The target was nucleoid-associated protein GX546_01680 from an Acholeplasmataceae bacterium.

Target sequence: MNRDMIKKLQKLQKEMQEAQEKIELTEFIGRASGCEVVMQGNRRLLDVTITKELLEDVEILEEVIIVAVNDALNQIDDTTEKVMGKYASMGGFGF

Starting minibinder sequence: QPFSDEELAIIRFSARYAFYVNRKRPSDDLIDRAAERVARANGLDVEEVRRALREAFEKLRRQ

Folding the sequences together gives this model.
Amino acid sequence: MNRDMIKKLQKLQKEMQEAQEKIELTEFIGRASGCEVVMQGNRRLLDVTITKELLEDVEILEEVIIVAVNDALNQIDDTTEKVMGKYASMGGFGF
Amino acid sequence: QPFSDEELAIIRFSARYAFYVNRKRPSDDLIDRAAERVARANGLDVEEVRRALREAFEKLRRQ
């Protein structure tokens, strides 16, 4: 009886782990005016590209880097919530 | 009072979900609400579930 529920939960946990691994390997591009960052889903920055115009004002450059990085981080968070949504109710976080 | 194998499986699943969705440590409010829902659905003591859920989460963090 209880073996069926445990097997179901183990299968769902494996699916969740596999989904997380796929997210961690996915690249997300964060953008702000004149700045793009490439971030992997494990939150490692892989690349930063900045237009020459931003080099003229360090305060603006600093701001757009922060915005672009946070944009990539928000995309990772949003993707994780979307992908993991089907597991939420079984975990006590859902619907 | 020890949890059954099924109850532990549910608690561990909940902790892993929280670990993936809340990369940072989940807020106490989120843990409390999850513990209440899991405990209510399974007829368990909320405080015992909350402790077990937090312990399972911390174990995942140490990995």
């Amino acid at each position: 009886m209880n073996r069926d529920m445990i097997k179901k939960l183990q299968k769902l946990q494996k699916e969740m782990q596999e989904a997380q691994e796929k997210i961690e390997l996915t690249e997300f591009i964060g953008r702000a005016s004149g700045c793009e960052v490439v971030m992997q889903g494990n939150r490692r920055l892989l690349d930063v590209t900045i237009t020459k115009e931003l080099l003229e004002d360090v305060e603006i450059l600093e701001e757009v880097i922060i915005v672009a990085v946070n944009d990539a981080l928000n995309q990772i968070d949003d993707t994780t919530e979307k992908v993991m949504g089907k597991y939420a109710s079984m975990g006590g976080f859902g619907f | 009072q020890p949890f059954s194998d099924e109850e532990l499986a549910i608690i561990r699943f909940s902790a892993r979900y929280a670990f993936y969705v809340n990369r940072k440590r989940p807020s106490d409010d989120l843990i409390d609400r999850a513990a209440e829902r899991v405990a209510r659905a399974n007829g368990l003591d909320v405080e015992e579930v909350r402790r077990a859920l937090r312990e399972a989460f911390e174990k995942l963090r140490r990995q």

All structures and binding outcomes were computed, and none was measured experimentally.

In trial 1, Y17→L was flagged as a possible affinity loss. In the starting design, which served as the template, Y17 of binder helix 1 lay against target M16, M84, Y87, A88 and F93. Leucine offered this hydrophobic patch a smaller side chain, but no reliable complex was predicted, leaving the cause unclear. The template was retained.

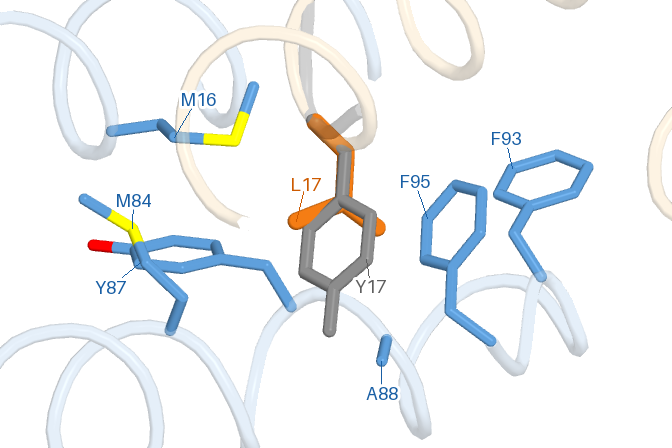
Y17→L near target M16, M84, Y87, A88, F93 and F95, with the old side chain gray, the new one orange and target residues blue. Only one of the repeated predictions is pictured each time, with dashes for its possible hydrogen bonds; the text goes by what most predictions agree on, which may be fewer bonds.

Trial 2 combined E6→R, R12→K and Y20→R in helix 1. All told, the variant was predicted to bind far more weakly and was dropped. Binder E6 had contacted target N2 and M5, R12 had grazed target Q13, and Y20 had rested on target M16, Q17, Q20 and M84. Placing a charge beside the methionines may have been costly, but the variant could not be confidently positioned and no substitution was isolated.

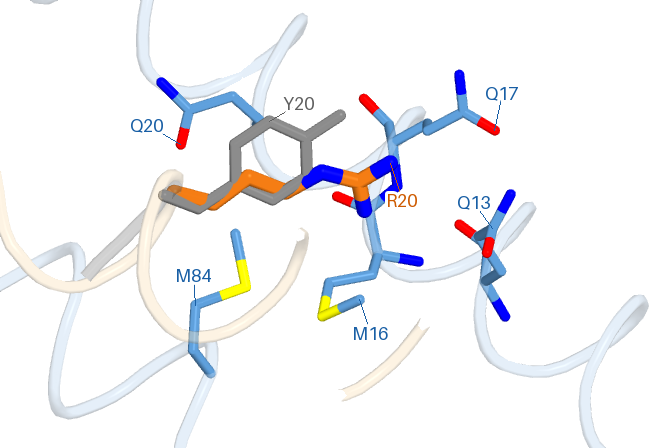
Y20→R laid onto the earlier design's pose, with target Q13, M16, Q17, Q20 and M84.

In trial 3, E6→L was modelled as a strongly affinity-enhancing change and entered the template. Leucine kept the contacts with target N2 and M5 and added target I6, suggesting that this largely nonpolar surface suited a hydrocarbon better than a carboxylate. Binder A9 also reached target I6, while binder loop residues R23 and K24 formed salt bridges with target D77 and E24, respectively. Binder S14 lost its hydrogen bond and packing with target G91, and binder A18 left target F93.

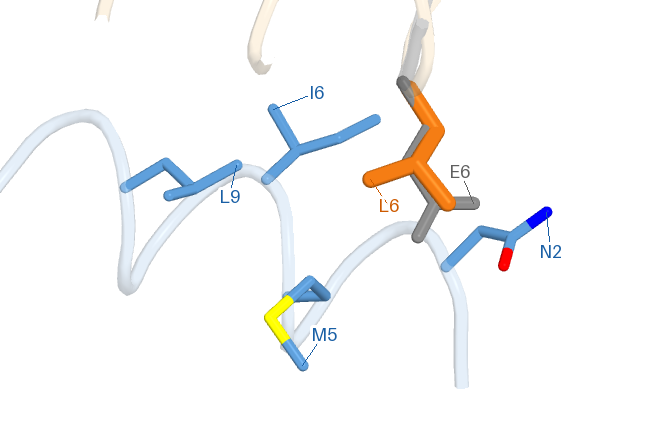
E6→L with target N2, M5, I6 and L9.

Introducing F13→V in trial 4 was predicted to lower binding sharply, and it was not kept. The helix 1 phenylalanine had spanned target L9, L12, Q13, M16 and Y87. Valine retained L9 and Q13 and met F93 but lost the rest, probably because it was too short to fill the site. Binder A9 also separated from target I6, and binder Y17 from target Y87.

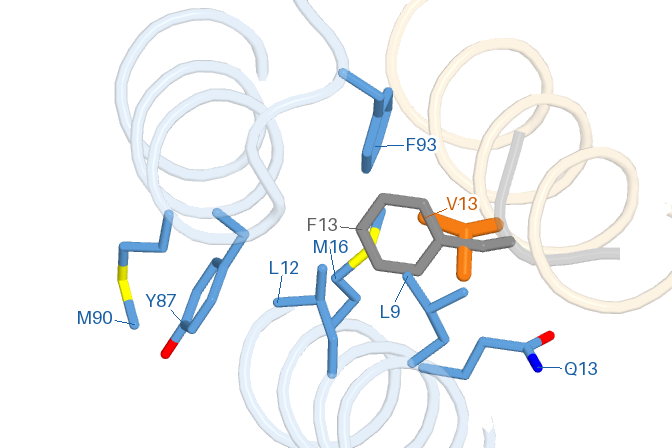
F13→V with target L9, L12, Q13, M16, Y87, M90 and F93.

As a variant of the template, Y17→F (trial 5) was a much weaker predicted binder and was discarded. The tyrosine had contacted target M16, M84, Y87, A88, F93 and F95. Phenylalanine removed only the hydroxyl, yet no dependable pose emerged. No hydrogen bond had been assigned to that hydroxyl, so the contacts did not explain the loss.

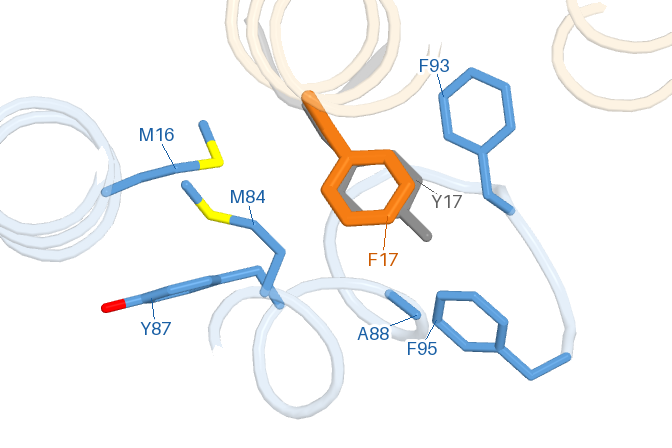
Y17→F with target M16, M84, Y87, A88, F93 and F95.

Evaluating A34→R in trial 6 suggested much poorer binding, and the template stood. The helix 2 alanine had touched target F95, whereas arginine found no stable partner. Binder I10 gained contact with target F93, and binder R16 with target Q17. These small shifts did not account for so large a decline.

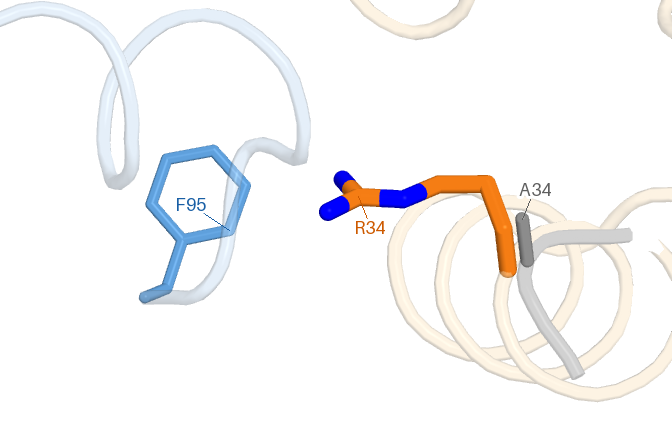
A34→R with target F95.

In trial 7, Y20→L was flagged as a possible large affinity loss and was rejected. The tyrosine had covered target M16, Q17, Q20 and M84, and the leucine variant could not be placed with confidence. A broad ring with a polar tip may have matched this mixture of methionines and glutamines better than a branched aliphatic group.

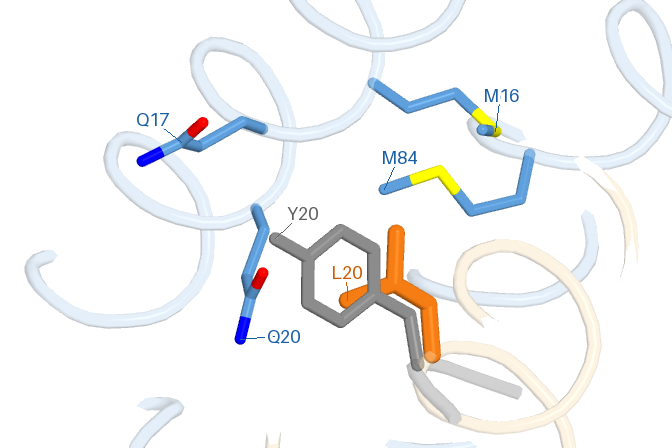
Y20→L with target M16, Q17, Q20 and M84.

All told, the A34→E variant of trial 8 was predicted to bind more strongly, and it became the template. Like arginine, glutamate gave up the contact with target F95 and made no lasting replacement. The opposite outcomes pointed to charge, perhaps acting within the arginine-rich binder, although the contacts gave no direct explanation.

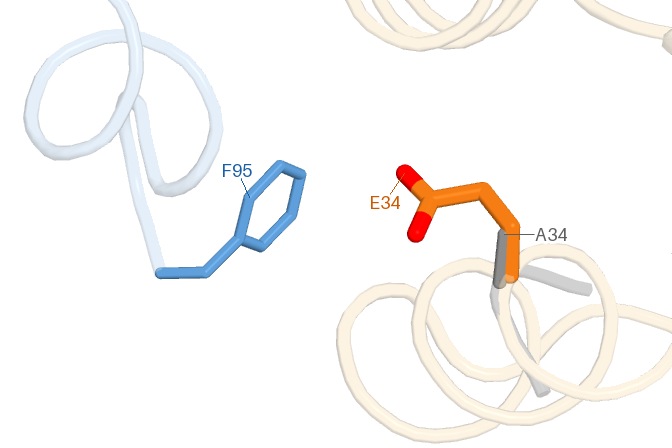
A34→E with target F95.

In trial 9, R16→Q in helix 1 was modelled as affinity-neutral and was not adopted. Glutamine preserved the arginine's hydrogen bond to target Q13 and its packing against Q13 and M16. It added a hydrogen bond to the Q13 backbone, and binder R12 gained a backbone hydrogen bond with the same residue. A long polar side chain apparently sufficed without a positive charge.

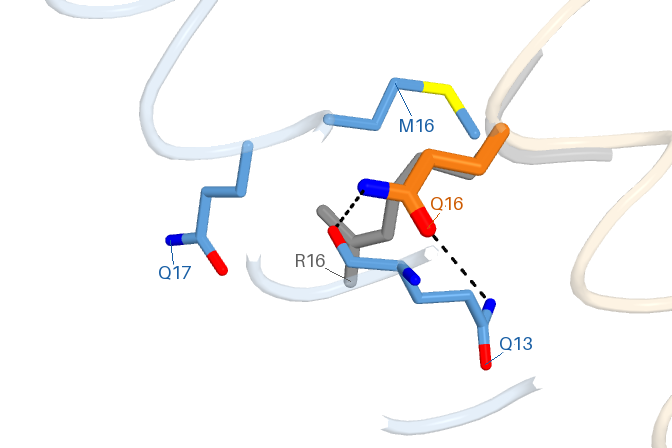
R16→Q with target Q13, M16 and Q17.

Introducing R61→A in trial 10 was predicted to lower binding greatly, so arginine stayed. Neither residue at this helix 3 position held a steady contact with the target, implying an indirect effect. Binder A9 lost target I6, and binder R16 lost its hydrogen bond to target Q13. Meanwhile, binder L6 met target F95, and binder R37 hydrogen-bonded to the backbone of target A88.

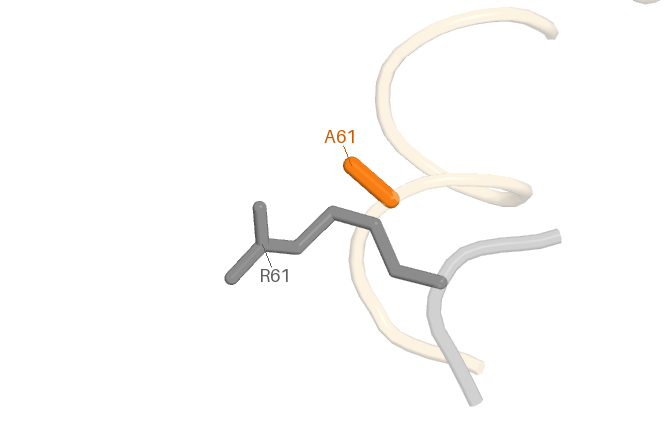
R61→A, with no target residue close enough to be drawn.

Trial 11 carried L6→Q, F13→Q and K24→E, giving a far weaker predicted binder than the template, which was kept. Binder L6 had packed against target N2, M5 and I6, and binder F13 against target L9, L12, Q13, M16, Y87, M90 and G91. Both became polar, while the lysine paired with target E24 became a like charge. Any of these could have contributed, and no reliable pose was obtained.

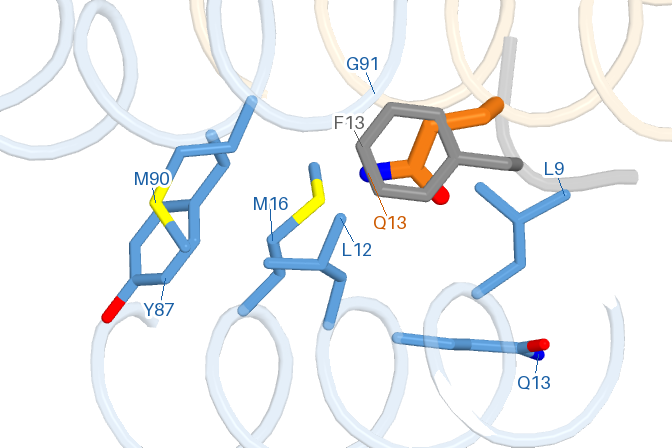
F13→Q with target L9, L12, Q13, M16, Y87, M90 and G91.

Evaluating I10→V, V21→L and R37→K together in trial 12 suggested much poorer binding, and none was retained. In helix 1, I10 had only brushed target L9, F93 and F95, whereas V10 packed against G91 and F95. Binder position 21 stayed on target M84, and position 37 in helix 2 traded a marginal contact with target G91 for one with A88. Binder R16 lost its hydrogen bond to target Q13, but the contacts did not identify which conservative substitution was responsible.

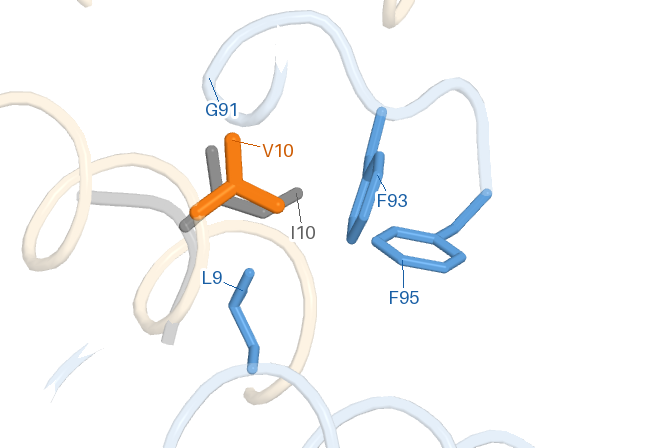
I10→V with target L9, G91, F93 and F95.

In trial 13, the combination of S14→N, Y17→L and E47→D was flagged as a possible affinity gain and became the template. Binder L17 kept the tyrosine's contacts with target M16, M84, Y87 and A88, showing that the modelled patch could accept an aliphatic residue. Binder position 14 shifted its light contact from target G91 to F95, and position 47 in helix 3 remained unengaged. Binder R37 gained a hydrogen bond to the backbone of target F95, while binder F13 lost target M90 and G91. Because Y17→L alone had fared worse in the starting design, its effect seemed to depend on context, and no single substitution could be credited.

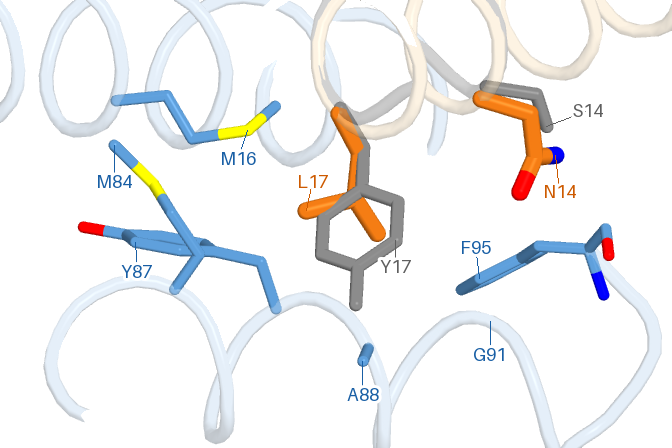
Y17→L and S14→N with target M16, M84, Y87, A88, G91 and F95.

All told, the N42→H variant of trial 14 was predicted to bind about as well as the template, which remained. The helix 2 asparagine had hydrogen-bonded to the backbone of target G94, whereas histidine made no steady contact. Binder R37 lost its bond to target F95 and binder A9 left target L9, while binder F13 regained target G91. The hydrogen bonds to the target's terminal loop therefore appeared dispensable.

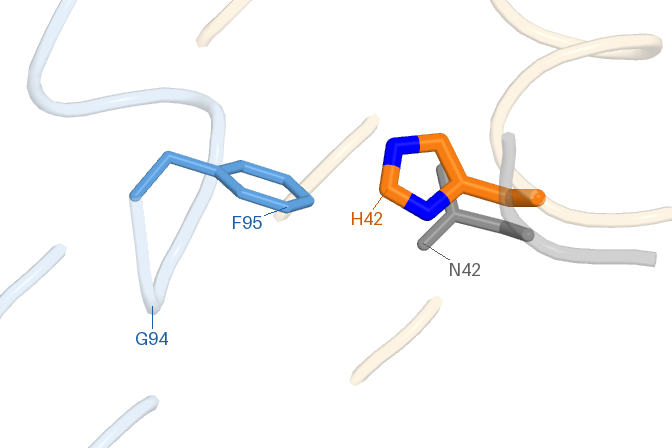
N42→H with target G94 and F95.

In trial 15, D5→F, R23→Y and K24→S were together modelled as strongly affinity-reducing and were discarded. Binder D5, in helix 1, had scarcely reached target I6. Binder R23 had paired with target D77 despite lying against the like-charged target R43, and binder K24 had paired with target E24. Removing both salt bridges was a plausible cause, but the pose was uncertain and the added phenylalanine could not be ruled out.

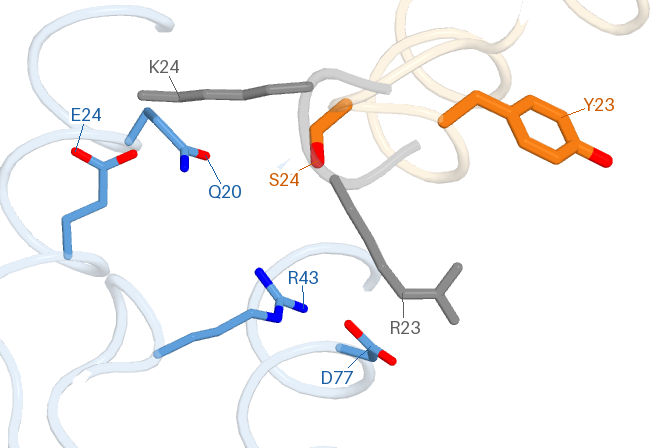
R23→Y and K24→S laid onto the earlier design's pose, with target Q20, E24, R43 and D77.

Introducing A9→R, N14→M and V21→L in trial 16 was predicted to lower binding steeply, and the template was unchanged. Binder A9 had sat against target I6 and L9, N14 had skimmed target F95, and V21 had contacted target M84. A long, charged residue at position 9 may have crowded a nonpolar site, although no trustworthy complex was available to show it. V21→L had also appeared in trial 12 but was never tested alone.

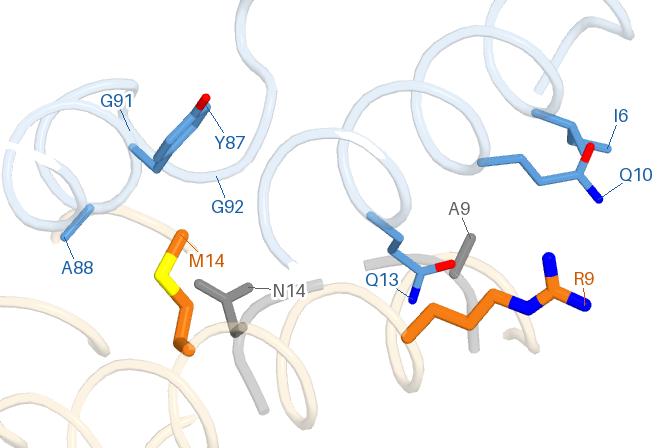
A9→R and N14→M with target I6, Q10, Q13, Y87, A88, G91 and G92.

As a variant of the template, V38→I (trial 17) was an about equally effective predicted binder and was not carried forward. Neither side chain at this helix 2 position consistently touched the target, which probably explained why the extra methylene mattered little.

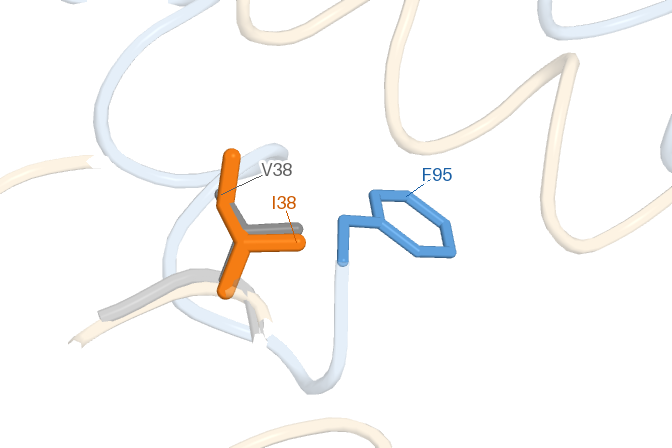
V38→I with target F95.

The best design overall came from trial 13 and carried E6→L, S14→N, Y17→L, A34→E and E47→D. Its interface was modelled with confidence, and it was predicted to bind far better than the starting design.

Final sequence: QPFSDLELAIIRFNARLAFYVNRKRPSDDLIDREAERVARANGLDVDEVRRALREAFEKLRRQ

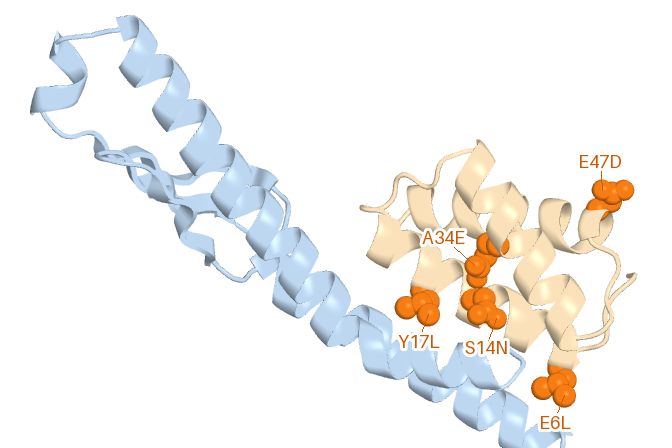
The final complex, with the target pale blue, the binder pale orange and side chains differing from the start as orange spheres.

The predictions favored a largely hydrophobic face on binder helix 1. It comprised leucine at position 6 against target N2, M5 and I6, a large aromatic at 13 against target L9, L12, Q13, M16 and Y87, and tyrosine at 20 against target M16, Q17, Q20 and M84. Position 17 covered target M16, M84, Y87 and A88 with tyrosine or, in the final context, leucine. Small nonpolar residues at 9 and 21 completed this face, and position 16 accepted arginine or glutamine for hydrogen bonding to target Q13. Basic residues at binder 23 and 24 complemented target D77 and E24, though their contribution was not isolated.

The predictions disfavored shrinking binder F13, replacing Y20, placing phenylalanine at 17, and combinations that made the hydrophobic face polar or removed the loop's positive charges. Positions without steady target contacts also mattered, with glutamate favored over arginine at 34 and arginine over alanine at 61.